User: The target is a DUF3786 domain-containing protein from Eubacteriales: MAKEITSNYEMACLKWKEVFKNMDKEELMKELPELKVEGEYLVIYHFGRKFGVHMENGEIIAMEDDLPISVSEKFNIYLLFHYIKPNSKIKGEWVTFEKLKNTSQFKPAFVKSVLEPFAKAFAGHMDKLEEACEKIGGKRIKASDMGYELKAFECIPVQFLFWDEDEEFESRASMLFDISCTDFIHEESIVTIASVGVERLIQVAGLNKSENTFDMR
The starting design is a 63-residue minibinder: MEEEEIVASVFNGLAFFIVYRNKDGSYTIKASSLMEEFYLDMGFTPEEIKEIGKKLYEEEKKR

Structure prediction before any mutation:
Amino acid sequence: MAKEITSNYEMACLKWKEVFKNMDKEELMKELPELKVEGEYLVIYHFGRKFGVHMENGEIIAMEDDLPISVSEKFNIYLLFHYIKPNSKIKGEWVTFEKLKNTSQFKPAFVKSVLEPFAKAFAGHMDKLEEACEKIGGKRIKASDMGYELKAFECIPVQFLFWDEDEEFESRASMLFDISCTDFIHEESIVTIASVGVERLIQVAGLNKSENTFDMR
Amino acid sequence: MEEEEIVASVFNGLAFFIVYRNKDGSYTIKASSLMEEFYLDMGFTPEEIKEIGKKLYEEEKKR
């Protein structure tokens, strides 16, 4: 019998929930000062979506909406908590994905699974991209036709850069990361973070998502 | 070992597989180290993990 990938990733989330339950929450909050306590939850925002992580049982809830929570969103949160290195700080040095530590082998997948779907989804829809970026709390930057700095997490800002199509050229996208992001989370998770960012923008914009991977939502 | 050159990477939203071309012209498909760890923890055998990678790579080639 073939195991379904989505259901097996939900089982992996049970592992990470157990890892979180055994963590020192006070020490975690010192390393991630963005975490705030509301009732029994540690609160964290992921691309403008408010999540609560229950301090006793590790359950993740969406605190301000009733949209489904993807496995990718849960993984990004649990893995941020697990992989953060002591005394990590944003450095303010923006680099392309392949210049991050130990990422070059993942570059082709990043292009095909993140950048190309981003460019395709928003081709001819630059106004919707702008609206979606503003709705999730992004800050406009002077780069590309449409550039925004979005907070995957407060500690992991990402620059989403977009060039719209015209009569000669197809749309194109790029992303820049603060070089410190691999001090906060595993380098493989950067692709999952970027993918969640694109899917959030598509969802908020009310557009159709790419069909280049199986649907995790 | 005969693994030489990375020729592709496949990402399905969470999992990475890397495709290597061996010196003899055959291909090896491996989950990334993080994803291999997750699959093994979920009870997949190494052969099942390899088969997942083959399916994802075949679907990627159709695009």
Where does it sit?

Model: On a mostly helical surface, where the target presents aromatic Y9, F75 and F106, charged K15, K112 and E188, and a patch around V191. All structures and outcomes here are computed, and none is measured.

User: I need a binder at least as good as the current lead, for now the starting design. Does S32P clear that bar?

Model: No, it is predicted to fall far short. The binder's loop residue S32 rests against target F106 and hydrogen-bonds to target E188. Proline cannot donate that bond and restricts the backbone, which may be why no reliable pose emerges.

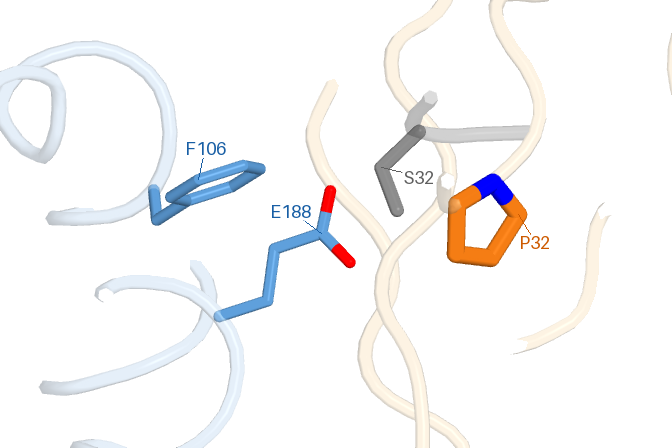
S32P beside target F106 and E188, with the old side chain gray, the new one orange and target residues blue. In every panel, a dashed line is a polar contact in that particular model; the text follows the consensus of the predictions, so the two can differ.

User: Do S9A and F16Y make the binder stickier?

Model: No, less sticky in the prediction. On the first strand, binder S9 hydrogen-bonds to the target backbone at Q105 and A109, whereas alanine only leans on target F106. Y16 keeps phenylalanine's contacts. Binder L14 gains a backbone bond to target T192, but binder F11 loses its own to target S113. The missing hydroxyl at 9 is a plausible cause, though neither mutation is isolated.

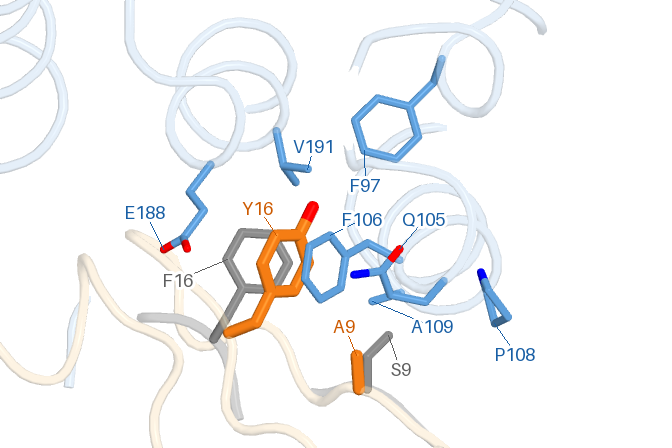
S9A and F16Y with target Q105, F106, A109, E188 and V191.

User: How do V10M and M35H affect the thermodynamic favourability of binding?

Model: It is predicted to drop sharply. Binder V10, on the first strand, only grazes target A109, and M35, in the first helix, only brushes target Y9 and E188. The variant has no dependable pose, and such light contacts don't explain why.

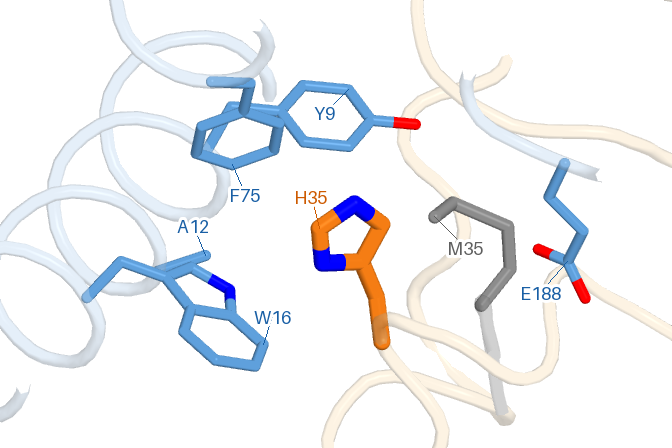
M35H among target Y9, A12, W16, F75 and E188.

User: Does L14V improve binding?

Model: No, it is computed to be roughly neutral, so the lead stays. The binder's loop leucine touches target Y9, V71, S72 and F75. Valine keeps both aromatic partners and trades the others for target M216, suggesting that a shorter hydrophobic side chain suffices.

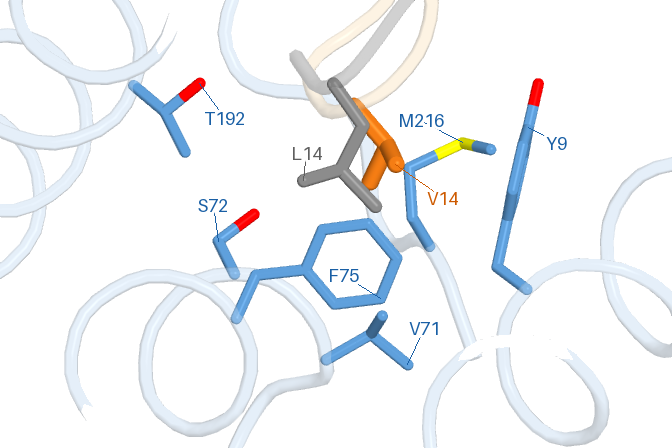
L14V with target Y9, V71, S72, F75 and M216.

User: If we make S32H, do we lose affinity?

Model: Yes, predicted affinity falls steeply, and no trustworthy pose is found. Histidine can donate a hydrogen bond, but its ring probably fits poorly where serine nestles by target F106 and E188.

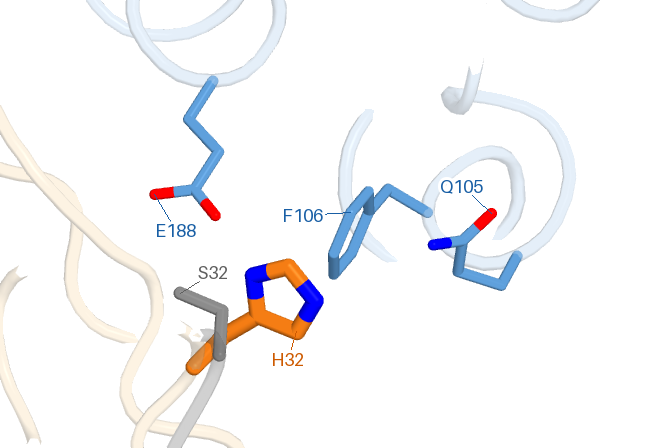
S32H near target Q105, F106 and E188.

User: Does F16L show enhanced affinity over the current lead?

Model: Yes, predicted affinity is enhanced, and this variant becomes the lead. On the binder's second strand, phenylalanine contacts target F106, A109, E188 and V191, while leucine keeps just F106 and E188. Binder S32 now also packs against target E188, and binder L14 leaves target V71. The smaller side chain may let its neighbours settle more comfortably.

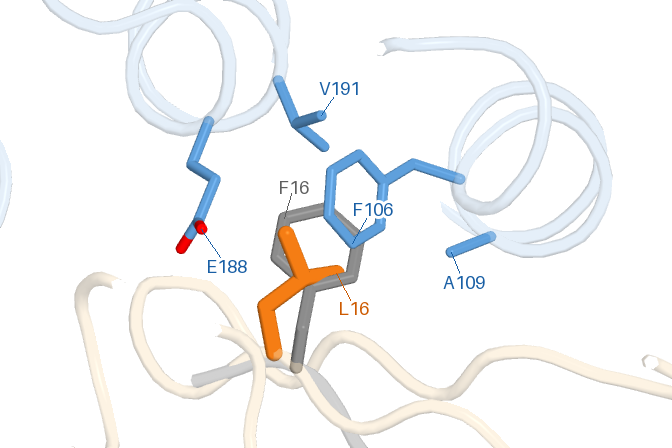
F16L with target F106, A109, E188 and V191.

User: Does a variant with F11Q and N12L at least match the current lead?

Model: No, it is modelled as far weaker. Binder F11, on the first strand, covers target S113, V191, T192 and S195, with a backbone bond to S113. Glutamine only touches S113 and V191. Loop residue N12 hardly meets target F214, while leucine there forms a backbone bond to target Y9. Binder L14 gains contacts, but G13 loses its bond to target S72. Losing the ring's coverage may matter, though the mutations aren't separated.

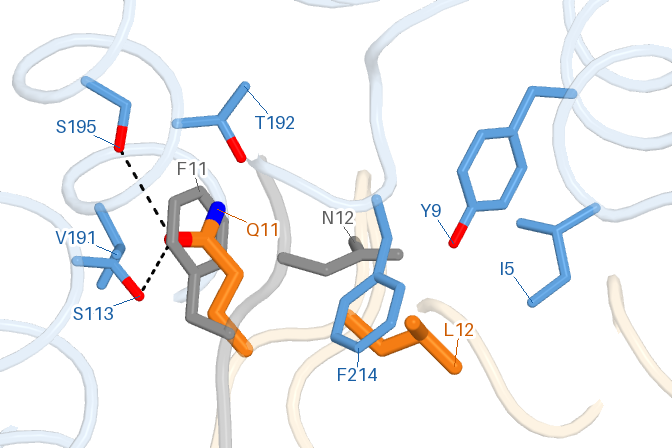
F11Q and N12L with target Y9, S113, V191, T192, S195 and F214.

User: Does L14G make it stickier?

Model: No, it is expected to be less sticky. Leucine lies against target Y9 and F75, whereas glycine scarcely reaches Y9. Binder G13 also loses its bond to target S72, and binder Y39 stops packing on target Y9. Since valine is tolerated, this loop seems to need some hydrophobic bulk.

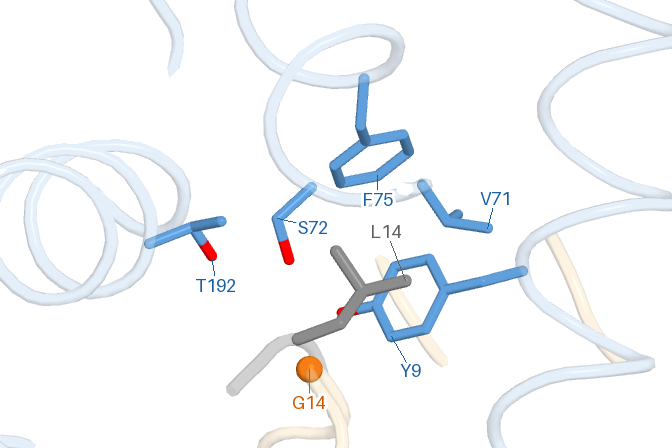
L14G with target Y9, V71, S72 and F75.

User: What do I6M and F11Y do to the favourability of binding?

Model: It goes down a long way in the prediction, with no reliable pose. Binder I6 is a branched strand residue resting on target Q105, and methionine is longer and more flexible. Tyrosine adds a hydroxyl that may not fit by target V191 and T192. Either could be responsible.

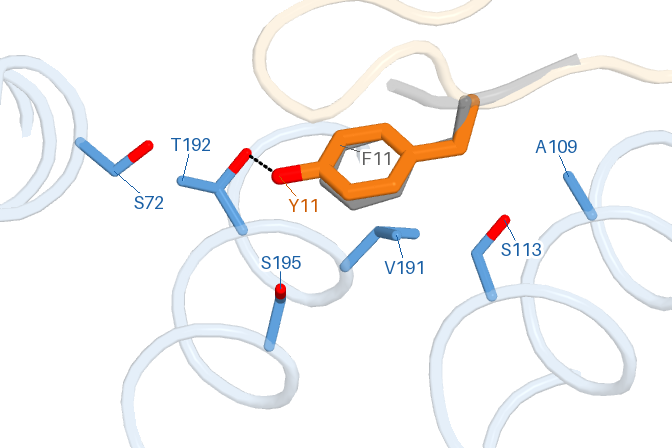
F11Y with target S113, V191, T192 and S195.

User: Do S32H and M42V improve binding?

Model: No, they make predicted binding much worse, leaving the pose uncertain. Binder M42, in the first helix, touches target N8 and A12, and valine is shorter and less suited to helices. But S32H alone is very damaging in the starting design, so this says little about valine.

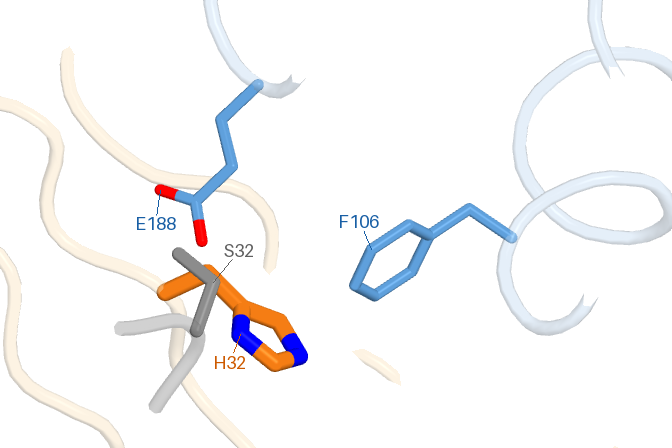
S32H next to target F106 and E188.

User: If we make I18V and F38I, do we lose affinity?

Model: No, we are predicted to gain it, and both mutations join the current lead. V18, on the binder's second strand, keeps isoleucine's contacts with target Q105 and F106. I38, in the first helix, meets target F75 as phenylalanine does. Binder L14 also picks up target M216. Smaller hydrophobic residues may fit more easily, but the contacts change little and neither mutation can take sole credit.

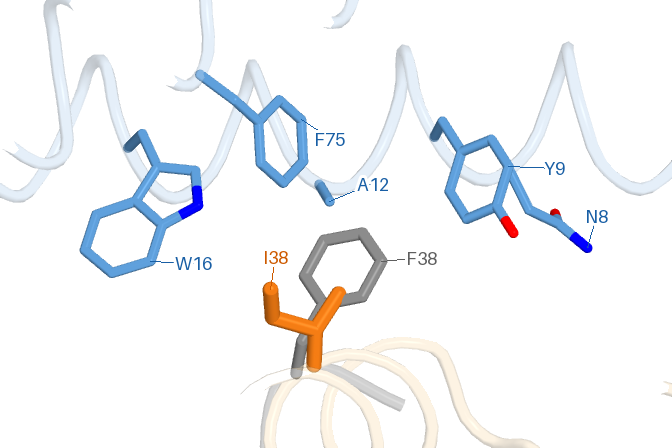
F38I with target Y9, A12, W16 and F75.

User: Do F11M and G13Q enhance affinity over the current lead?

Model: No, computed affinity is greatly diminished. Methionine keeps target S113 and V191 but gives up T192, S195 and the backbone bond to S113. In the binder's loop, Q13 touches target Y9 in place of glycine's backbone bond to target S72, and L14 loses target M216. The missing ring, a less pliable loop, or both could be to blame.

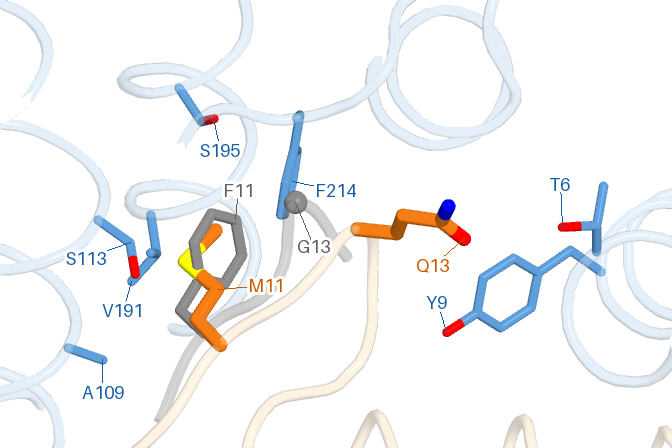
F11M and G13Q with target Y9, S113, V191, S195 and F214.

User: Is S32P, made on the current lead, at least as good as that lead?

Model: No, it is predicted to fall short, though here it holds a pose. Proline packs against target F106 and E188 without serine's hydrogen bond. Binder S33 and M35 gain bonds to E188, but binder L16 loses touch with it, and L14 leaves target Y9 and M216. The new bonds apparently don't make up for those losses.

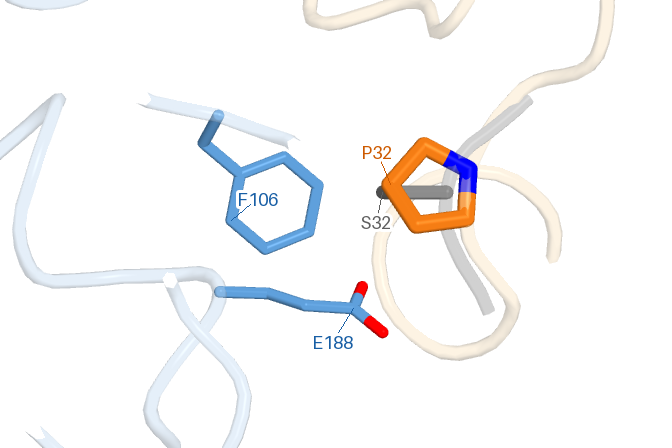
S32P against target F106 and E188.

User: Does M42F make the binder stickier?

Model: No, much less sticky by prediction, and without a credible pose. Binder M42 lies along target N8, Y9 and A12. A flexible chain can follow that helical surface, where a rigid ring probably crowds it.

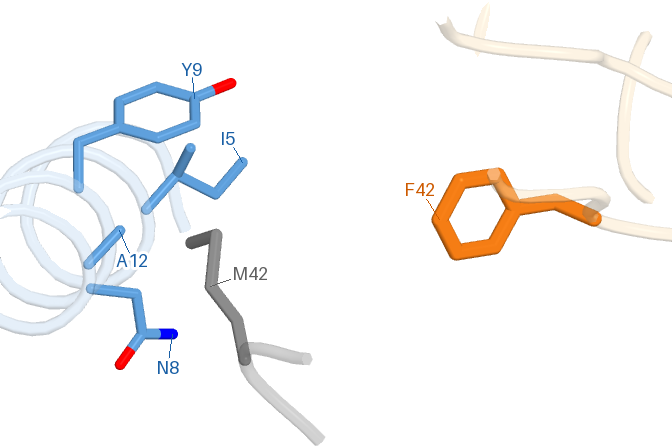
M42F laid onto the earlier design's pose, with target I5, N8, Y9 and A12.

User: How is the favourability of binding affected by S9H and K55E?

Model: It is computed to fall greatly. Binder H9 keeps the bond to target Q105's backbone and packs against Q105, F106, P108 and A109, but loses the bond to A109. Binder I6 and V18 both leave target Q105, as if the ring wedges the strands away. In the second helix, K55 has no steady partner, while E55 touches target M1. That charge reversal could also contribute.

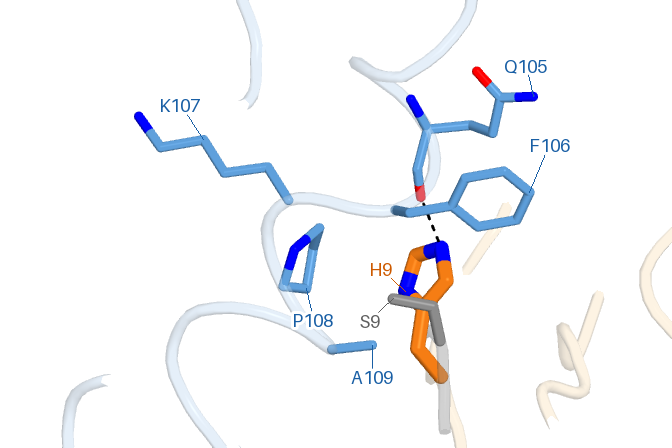
S9H with target Q105, F106, P108 and A109.

User: Do S32Y and L34H improve binding?

Model: No, predicted binding is much worse, and no convincing pose is found. Binder L34, in the first helix, packs against target Y83, H186 and E188, and its backbone bonds to E188. Histidine makes that position more polar, while tyrosine puts a large ring in serine's place. Their effects can't be separated.

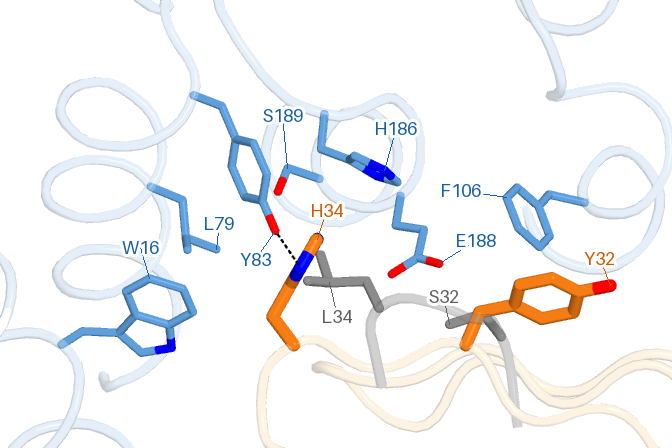
S32Y and L34H with target Y83, F106, H186 and E188.

User: Which design is best overall?

Model: The one carrying F16L, I18V and F38I, predicted to bind far better than the start and with a confidently modelled interface: MEEEEIVASVFNGLALFVVYRNKDGSYTIKASSLMEEIYLDMGFTPEEIKEIGKKLYEEEKKR

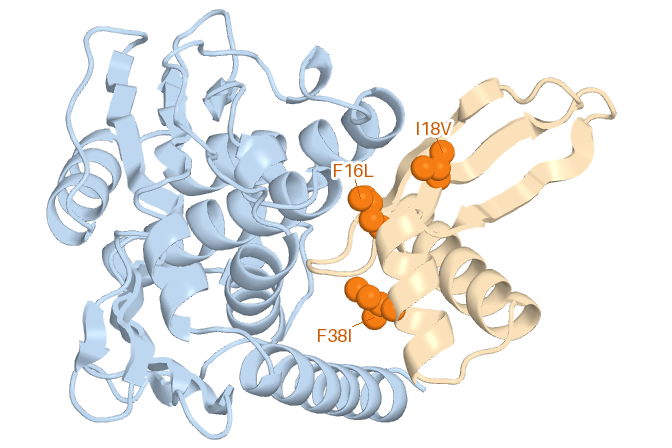
The final complex, with the target pale blue, the binder pale orange and side chains that differ from the start as orange spheres.

User: What does this target want from a binder?

Model: The predictions favor small hydrogen-bonding residues alongside modest hydrophobic ones. Keep serine at binder position 32, facing target E188. Serine at 9, bonding to the target backbone, phenylalanine at 11, over target V191, and glycine at 13 also look worth keeping, though these change only in paired mutations.

They favor leucine or valine at binder position 14, against target Y9 and F75, and leucine at 16, by target F106. Valine at 18 and isoleucine at 38 are favored as a pair, and flexible methionine suits 42. Binder L34 by target Y83, and the salt bridges from binder D41 and E60 to target K15 and K112, persist in the best design but are never tested alone.

At binder position 32, avoid proline and bulky rings. Also avoid phenylalanine at 42 and glycine at 14.